How does an antibody grip a surface where greasy side chains lie among charged groups and exposed backbone? It must cover the nonpolar patches while compensating polar atoms for the water they lose. Our target, a DUF1508 domain-containing protein from Larkinella, poses that problem.

Target sequence: MHFLIENVPQFDNQFQFRLMNNAKESILVSRLFTSKEICHMAISATRRAGVEVDNYPIWDLPGNIRFNLFVARDCLLIGAIRYKTIEERDQAIQTVANGIAQATTRDQTFDLPLAA

Starting antibody Fv: VH: EVQLVESGGGLVQPGGSLRLSCAASGFTFSNYWMNWVRQAPGKGLEWVGEIKIKQFKGTTHYAESVKGRFTISRDDSKNSLYLQMNSLKTEDTAVYYCARNGIEFEEDEPYRLPDAPWGQGTTVTVSS VL: DIVMTQTPLSLSVTPGQPASISCKSSQSLEDDLITIFLNWVLQKPGQSPQRLIYEASNRSSGVPDRFSGSGSGTDFTLKISRVEAEDVGVYYCMQTVGPRTFGQGTKLEIK

Backbone model:
């Protein structure tokens, strides 16, 4: 799994990062940031917070079985996957927690032609 | 108006038990982690423990000085926070405050950073 | 546990004069995030504690702008530009990196 930093198409000078699995699916999606430097700092904090399963708030309702990741008081990553069972969701949490500290970062951003 | 009102304090002998309550109003109680903080007579503030929201499995965490003796619980349907105190010691004598976390955890929404109010306190005296 | 050390433990200030309170933590309260996990709390005589400052420098709602917080890493300062009679009480720093811990408190009195 790896982190991916991207431009946000709808907003000038806005960036976002995602945690991606090996099937190229987004597992977790960050809030918007005004700089790539802040994204890298938040990714570093996410690696540390994500090793602790107690930082993953959960939802158990049918059709909405999922988790998020709480990194810090102002950094909540939103789970992008809806699981069929609680057991699959719990296994996904454990898989993320076991690997997130070693996840690499890919920067898929591009420089804007002009600062507005 | 946001309010937190503690109750259930009193005089108890060492080794006894007491249950404190905190009634919350004016906010969505189920969206907040909650804390207990105490203050011994003439002393500073000491954190007692916390309880998280349902999405975090209602997990609790305690100061080492109270671990194994105190239990924090909540009832979101009654907007109430509780502290069960067992095996009380004279050093547990204090004013006990409930305090709301300064972060609101809304379902599927970015959380907000509202004020972090404290209750008025309830007095526990552990004495022979 | 993260140990929070305040200095001084007591201040006596003439009204209208500045006051400054130092807080040092046993480990960094900023963990590569832009967030600084340091709060200041005031307990006025006979009242419950109230939060003054969060994230080292942000004033809570209704806190006068004569209060300012600064610092980073392990060293933090609360300043009052002009002390007023209503500012009397005990000031605590508090960290929120882990299980919350408080400094010993600084008692502010009018001289």
């Amino acid at each position: 799994m790896h982190f991916l930093i991207e431009n946000v198409p709808q907003f000038d000078n806005q960036f976002q990062f995602r945690l991606m699995n090996n099937a190229k699916e987004s597992i977790l999606v960050s809030r918007l940031f005004t700089s790539k430097e802040i994204c890298h700092m938040a990714i570093s904090a996410t690696r540390r917070a994500g090793v602790e399963v107690d930082n993953y708030p959960i939802w158990d309702l049918p059709g909405n079985i999922r988790f998020n990741l709480f990194v810090a008081r102002d950094c909540l990553l939103i789970g992008a996957i809806r699981y069929k069972t609680i057991e699959e969701r719990d296994q996904a949490i454990q898989t993320v927690a076991n690997g997130i500290a070693q996840a690499t970062t890919r920067d898929q951003t591009f420089d804007l032609p002009l600062a507005a | 108006e946001v309010q937190l009102v503690e109750s259930g304090g009193g005089l108890v002998q060492p080794g006894g038990s007491l249950r404190l309550s905190c009634a919350a109003s004016g906010f969505t109680f189920s969206n907040y982690w909650m804390n207990w903080v105490r203050q011994a007579p003439g002393k500073g503030l000491e954190w007692v423990g916390e309880i998280k929201i349902k999405q975090f499995k209602g997990t609790t965490h305690y100061a080492e000085s109270v671990k194994g003796r105190f239990t924090i619980s909540r009832d979101d349907s009654k907007n109430s926070l509780y502290l069960q105190m067992n095996s009380l010691k004279t050093e547990d004598t204090a004013v006990y405050y409930c305090a709301r976390n300064g972060i609101e955890f809304e379902e599927d929404e970015p959380y907000r950073l509202p004020d972090a109010p404290w209750g008025q306190g309830t007095t526990v005296t552990v004495s022979s | 546990d993260i140990v929070m050390t305040q200095t001084p433990l007591s201040l006596s200030v003439t009204p209208g004069q500045p006051a400054s309170i130092s807080c040092k933590s046993s480990q960094s309260l900023e963990d590569d995030l832009i967030t600084i996990f340091l709060n200041w709390v005031l307990q006025k005589p006979g009242q419950s504690p109230q939060r003054l400052i969060y994230e080292a420098s942000n004033r809570s709602s209704g806190v006068p702008d004569r209060f300012s917080g600064s610092g980073s890493g392990t060293d933090f300062t609360l300043k009052i530009s002009r002390v007023e009679a209503e500012d009397v009480g005990v000031y605590y720093c508090m960290q929120t990196v882990g299980p919350r811990t408080f400094g010993q408190g600084t008692k502010l009195e009018i001289k």

Every structure and binding outcome here is computed, not measured. Numbering runs sequentially along each chain, and residues not assigned to the heavy or light chain belong to the target.

Is heavy-chain lysine 57 to arginine better, worse or the same for binding, compared with the starting design? Far better, by prediction. In CDR-H2, lysine simply rests against target Ile58. Arginine keeps that contact and adds a hydrogen bond to the Tyr56 backbone, probably helped by its longer reach and multiple donors. This variant becomes the parent sequence.

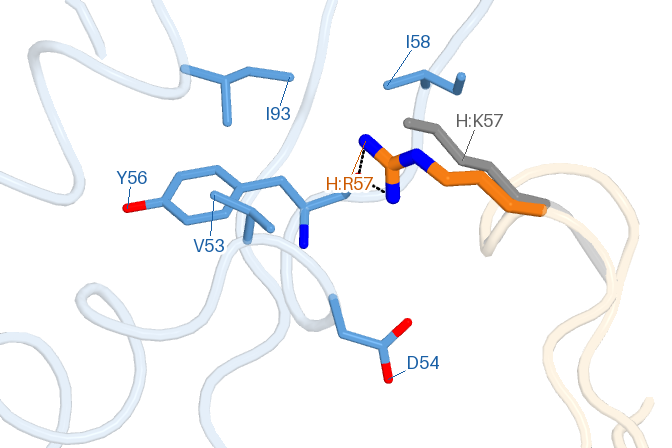
Heavy-chain lysine 57 (gray) to arginine (orange), with target Val53, Tyr56 and Ile58 in blue. Throughout, dashed lines are the polar contacts of just the one model drawn; only those that persist from model to model count as bonds in the text.

With heavy-chain tyrosine 111 to methionine and light-chain aspartate 32 to methionine, do we get a stronger binder? No, it is predicted to be about equivalent, and the parent sequence stays. The tyrosine's packing and backbone hydrogen bonds around target Arg73 and Asp74 vanish. The light-chain substitution trades a salt bridge to Arg48 and a hydrogen bond to Ser44 for nonpolar contact with Met41 and Ala72. Gains may offset losses, or the lost contacts may be worth little.

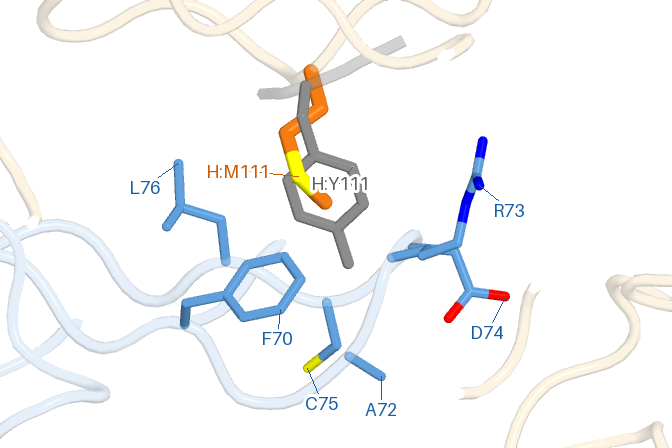
Heavy-chain tyrosine 111 to methionine, beside target Phe70 and Ala72 through Leu76.

Does pairing heavy-chain phenylalanine 56 to isoleucine with heavy-chain tyrosine 111 to glutamate gain or lose affinity? It loses a great deal of predicted affinity. Isoleucine retains target Pro57 and Phe70 but misses Asn55, glutamate abandons the tyrosine's site, and the antibody docks differently. Either the lost rings or the new charge could be responsible.

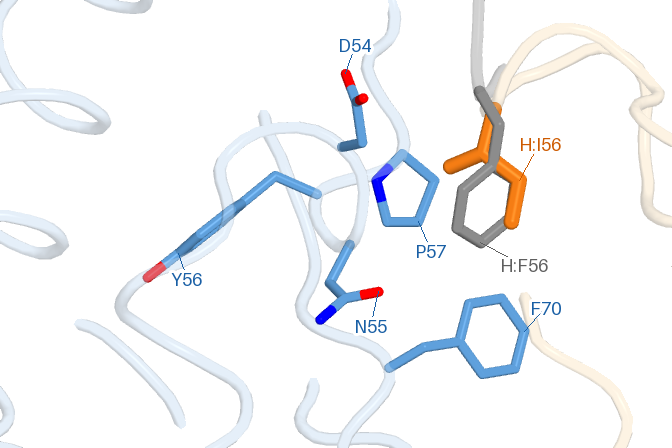
Heavy-chain phenylalanine 56 to isoleucine, with target Asn55, Pro57 and Phe70.

Could heavy-chain glutamine 55 to valine and light-chain glutamate 55 to aspartate boost binding? No, they are expected to reduce it. Valine preserves the packing against target Pro57 and Trp59 and the backbone bond to Ile58, while aspartate still pairs with Arg73, so direct contacts explain little. Elsewhere, heavy-chain Glu107 leaves Trp59 and heavy-chain Arg112 approaches Arg73, possibly adding repulsion.

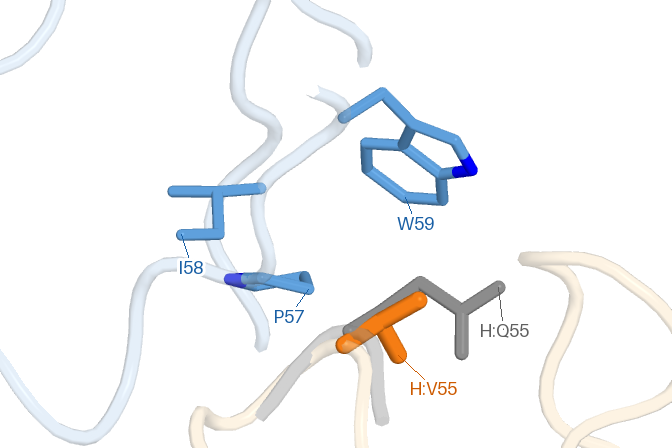
Heavy-chain glutamine 55 to valine, alongside target Pro57, Ile58 and Trp59.

Is light-chain leucine 33 to isoleucine, together with light-chain phenylalanine 37 to glutamate, better, worse or the same? Better in the model, and both CDR-L1 substitutions join the parent sequence. Local contacts do not show why: leucine lies against target Met41, Ala42 and Cys75, whereas isoleucine only grazes Met41. Phenylalanine brushes Ala72, and glutamate finds no lasting partner. A new hydrogen bond from heavy-chain Asp108 to Asn68 may contribute.

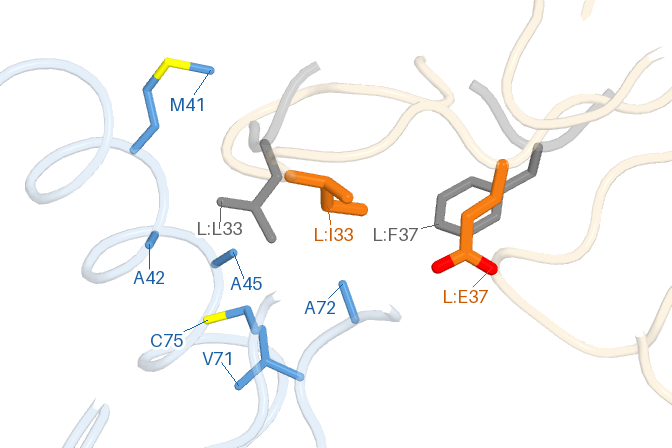
Light-chain leucine 33 to isoleucine and phenylalanine 37 to glutamate, with target Met41, Ala42, Ala72 and Cys75.

Do heavy-chain phenylalanine 56 to isoleucine and heavy-chain glutamate 107 to isoleucine make a stronger binder? No, a far weaker one is predicted. In the parent sequence, the ring covers target Asn55, Pro57 and Phe70, while glutamate leans on Trp59 and forms a salt bridge with Arg66. The variant cannot be placed reliably, so its contacts are unknown.

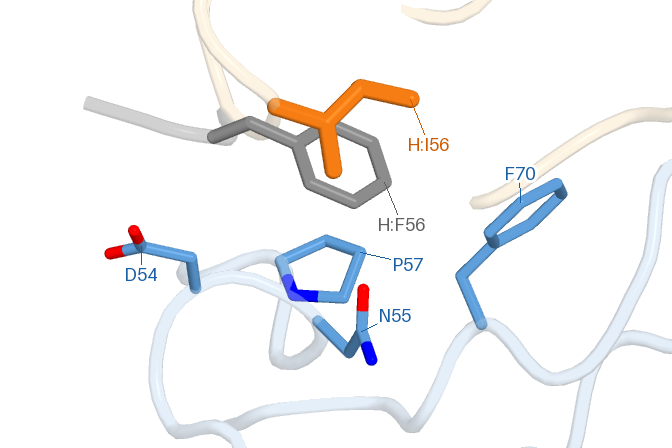
Heavy-chain phenylalanine 56 to isoleucine, shown with target Asp54, Asn55, Pro57 and Phe70.

Would you expect affinity to rise or fall with heavy-chain isoleucine 103 to tyrosine and heavy-chain tyrosine 111 to phenylalanine? Computed affinity falls. Either residue at 103 contacts target Arg73, but phenylalanine loses the tyrosine's hold on Phe70, Arg73 and Leu76. The missing hydroxyl or the extra bulk at 103 may unsettle CDR-H3; this round cannot separate them.

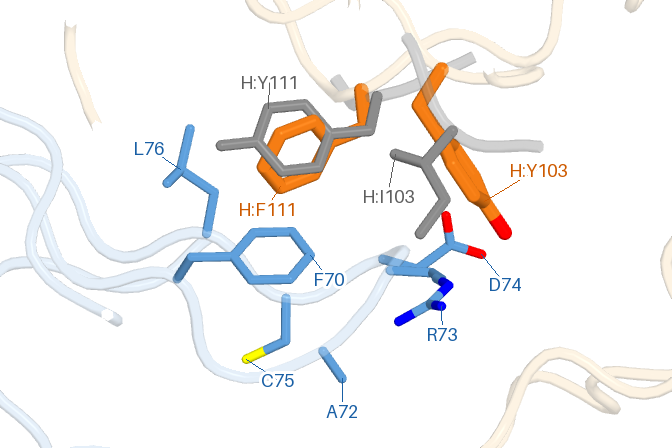
Heavy-chain isoleucine 103 to tyrosine and tyrosine 111 to phenylalanine, with target Phe70, Arg73 and Leu76.

Might heavy-chain glutamine 55 to serine and heavy-chain isoleucine 103 to glutamine strengthen binding? No, modelled binding drops sharply. Serine keeps the backbone bond to target Ile58 and contact with Trp59, but no longer reaches Pro57. Glutamine still meets Arg73, though with a more polar surface, and heavy-chain Asp108 lets go of Asn68 and Ile78. Poorer packing is a plausible cause.

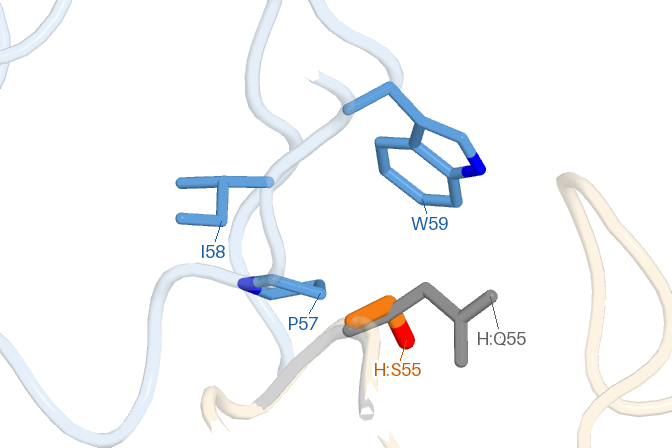
Heavy-chain glutamine 55 to serine, beside target Pro57, Ile58 and Trp59.

Do heavy-chain glutamate 107 to aspartate and heavy-chain leucine 113 to aspartate leave binding better, worse or the same? Far worse, the prediction says. Glutamate reaches target Trp59 and Arg66, and leucine flanks Arg73, yet neither aspartate holds any contact. Complementary charge seems of little use when a side chain falls short of its partner.

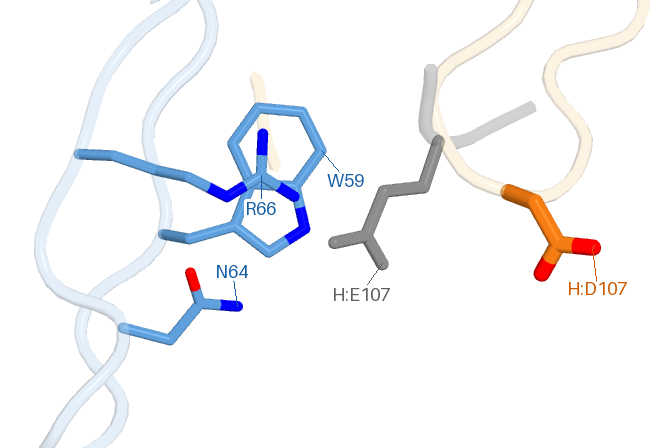
Heavy-chain glutamate 107 to aspartate, with target Trp59, Asn64 and Arg66.

Is the antibody a stronger binder with heavy-chain phenylalanine 56 to asparagine and heavy-chain arginine 57 to leucine? No, it is computed to be much weaker, and it sits differently. Asparagine exchanges the ring's packing for a hydrogen bond to the target's Asp54 backbone. Leucine, lacking side-chain donors, forfeits arginine's bonds to the Val53 and Tyr56 backbone, and also leaves Ile58.

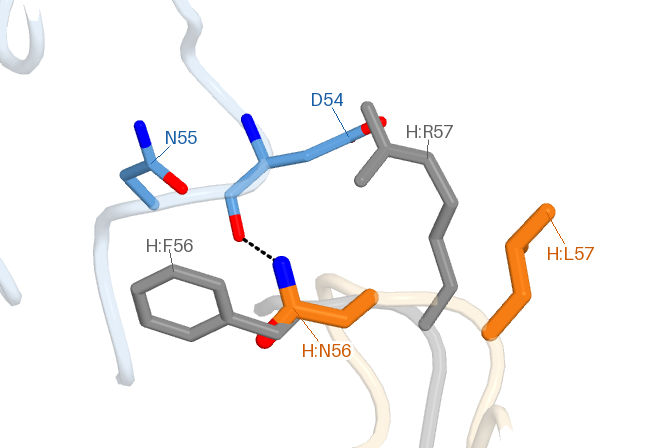
Heavy-chain phenylalanine 56 to asparagine and arginine 57 to leucine near target Asp54 and Asn55, with the old binder overlaid on the new pose.

Is affinity gained or lost with heavy-chain asparagine 101 to aspartate and heavy-chain proline 110 to valine? A gain is predicted, and both enter the parent sequence. Neither original residue engages the target consistently. Now aspartate forms a salt bridge with Arg73, and valine nestles against Phe70 and Leu76, so both charge pairing and nonpolar burial may help. Light-chain Glu37 also replaces light-chain Glu55 as a salt-bridge partner of Arg73.

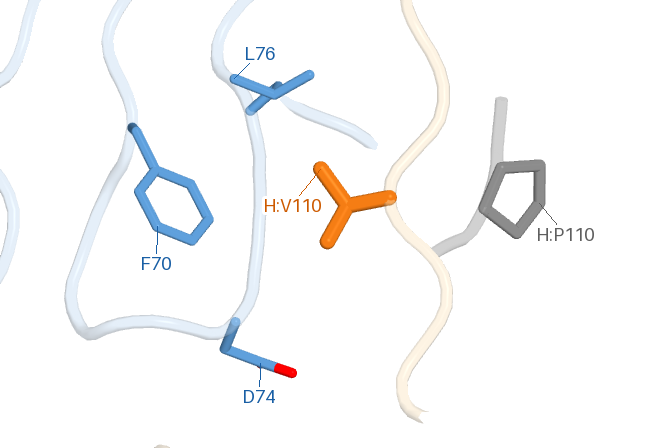
Heavy-chain proline 110 to valine near target Phe70, Asp74 and Leu76, with the old binder overlaid on the new pose.

Could heavy-chain phenylalanine 105 to arginine and heavy-chain aspartate 108 to asparagine tighten binding? No, they are expected to weaken it greatly. Arginine gives up the ring's contact with target Phe70 and merely skims Leu76. Asparagine reduces the Arg66 salt bridge to a hydrogen bond and loses Asn68 and Ile78. Either change could be costly.

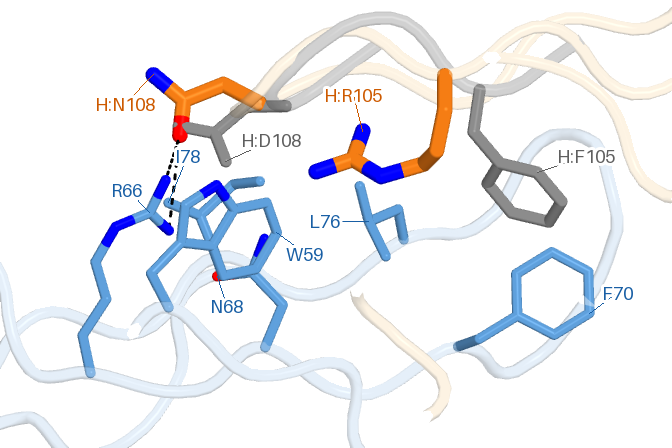
Heavy-chain phenylalanine 105 to arginine and aspartate 108 to asparagine, with target Arg66, Asn68, Phe70 and Ile78.

What of heavy-chain glutamine 55 to leucine with heavy-chain valine 110 to histidine: better, worse or the same? Far worse in the model. Leucine reproduces glutamine's contacts. Histidine keeps target Leu76 but loses Phe70, and bonds to the Arg73 backbone while heavy-chain Arg112 ceases to. A polar ring may fit this patch poorly, although leucine could share the blame.

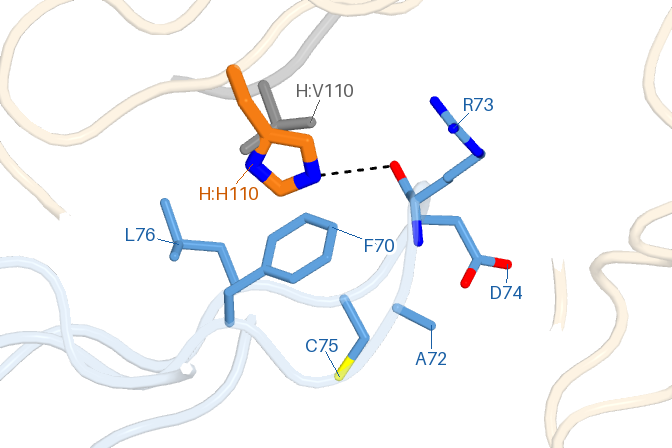
Heavy-chain valine 110 to histidine, beside target Phe70, Arg73 and Leu76.

Does light-chain isoleucine 33 to valine give a stronger binder? No, predicted binding is about level, so isoleucine stays. The smaller valine only brushes target Met41 and Ala42, where isoleucine fits closely, suggesting that snug packing here matters little.

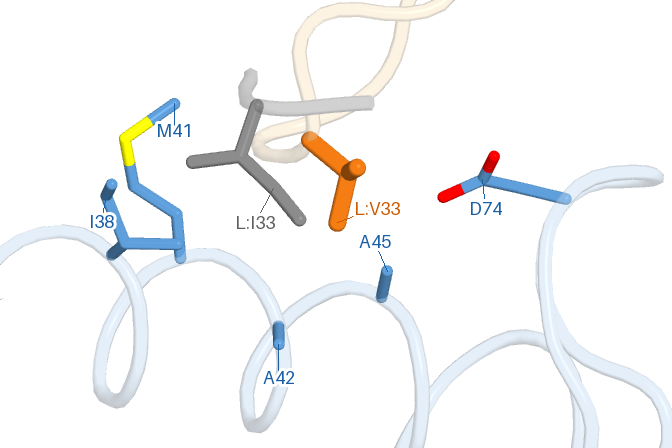
Light-chain isoleucine 33 to valine, with target Met41, Ala42 and Ala45.

The best design of the series, predicted to bind far better than the start, carries heavy-chain Arg57, Asp101 and Val110 with light-chain Ile33 and Glu37.

Its sequence: VH: EVQLVESGGGLVQPGGSLRLSCAASGFTFSNYWMNWVRQAPGKGLEWVGEIKIKQFRGTTHYAESVKGRFTISRDDSKNSLYLQMNSLKTEDTAVYYCARDGIEFEEDEVYRLPDAPWGQGTTVTVSS VL: DIVMTQTPLSLSVTPGQPASISCKSSQSLEDDIITIELNWVLQKPGQSPQRLIYEASNRSSGVPDRFSGSGSGTDFTLKISRVEAEDVGVYYCMQTVGPRTFGQGTKLEIK

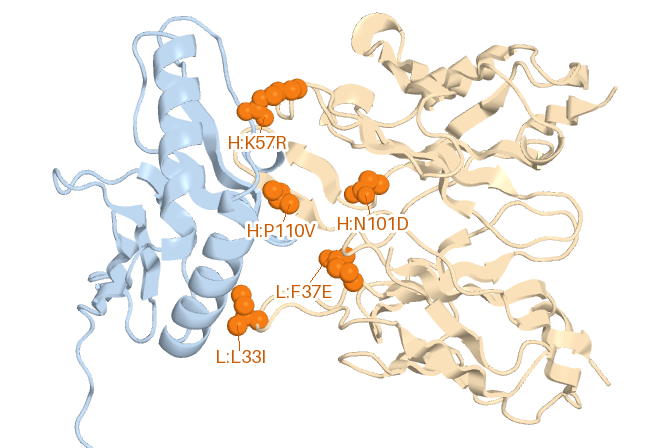
The final complex, with the target pale blue, the antibody pale orange and side chains that differ from the start as orange spheres.

So what does this target want? In CDR-H2, the predictions favor heavy-chain Arg57 donating hydrogen bonds to the target backbone, heavy-chain Phe56 spanning Pro57 and Phe70, and heavy-chain Gln55 beside Trp59. They favor further aromatic or compact nonpolar cover for Phe70, from heavy-chain Trp33, Phe105 and Val110. They also favor acids that reach the target's arginines: heavy-chain Asp108 for Arg66, and heavy-chain Asp101 and light-chain Glu37 for Arg73, with heavy-chain Ile103 packed alongside. Light-chain position 33 accepts isoleucine or valine.

Since most substitutions come in pairs, individual preferences remain largely inferences. Still, the predictions argue against replacing the rings at heavy-chain 56 and 105, shortening or neutralizing the acids near Arg66, and putting polar side chains at heavy-chain 103, 110 or 113.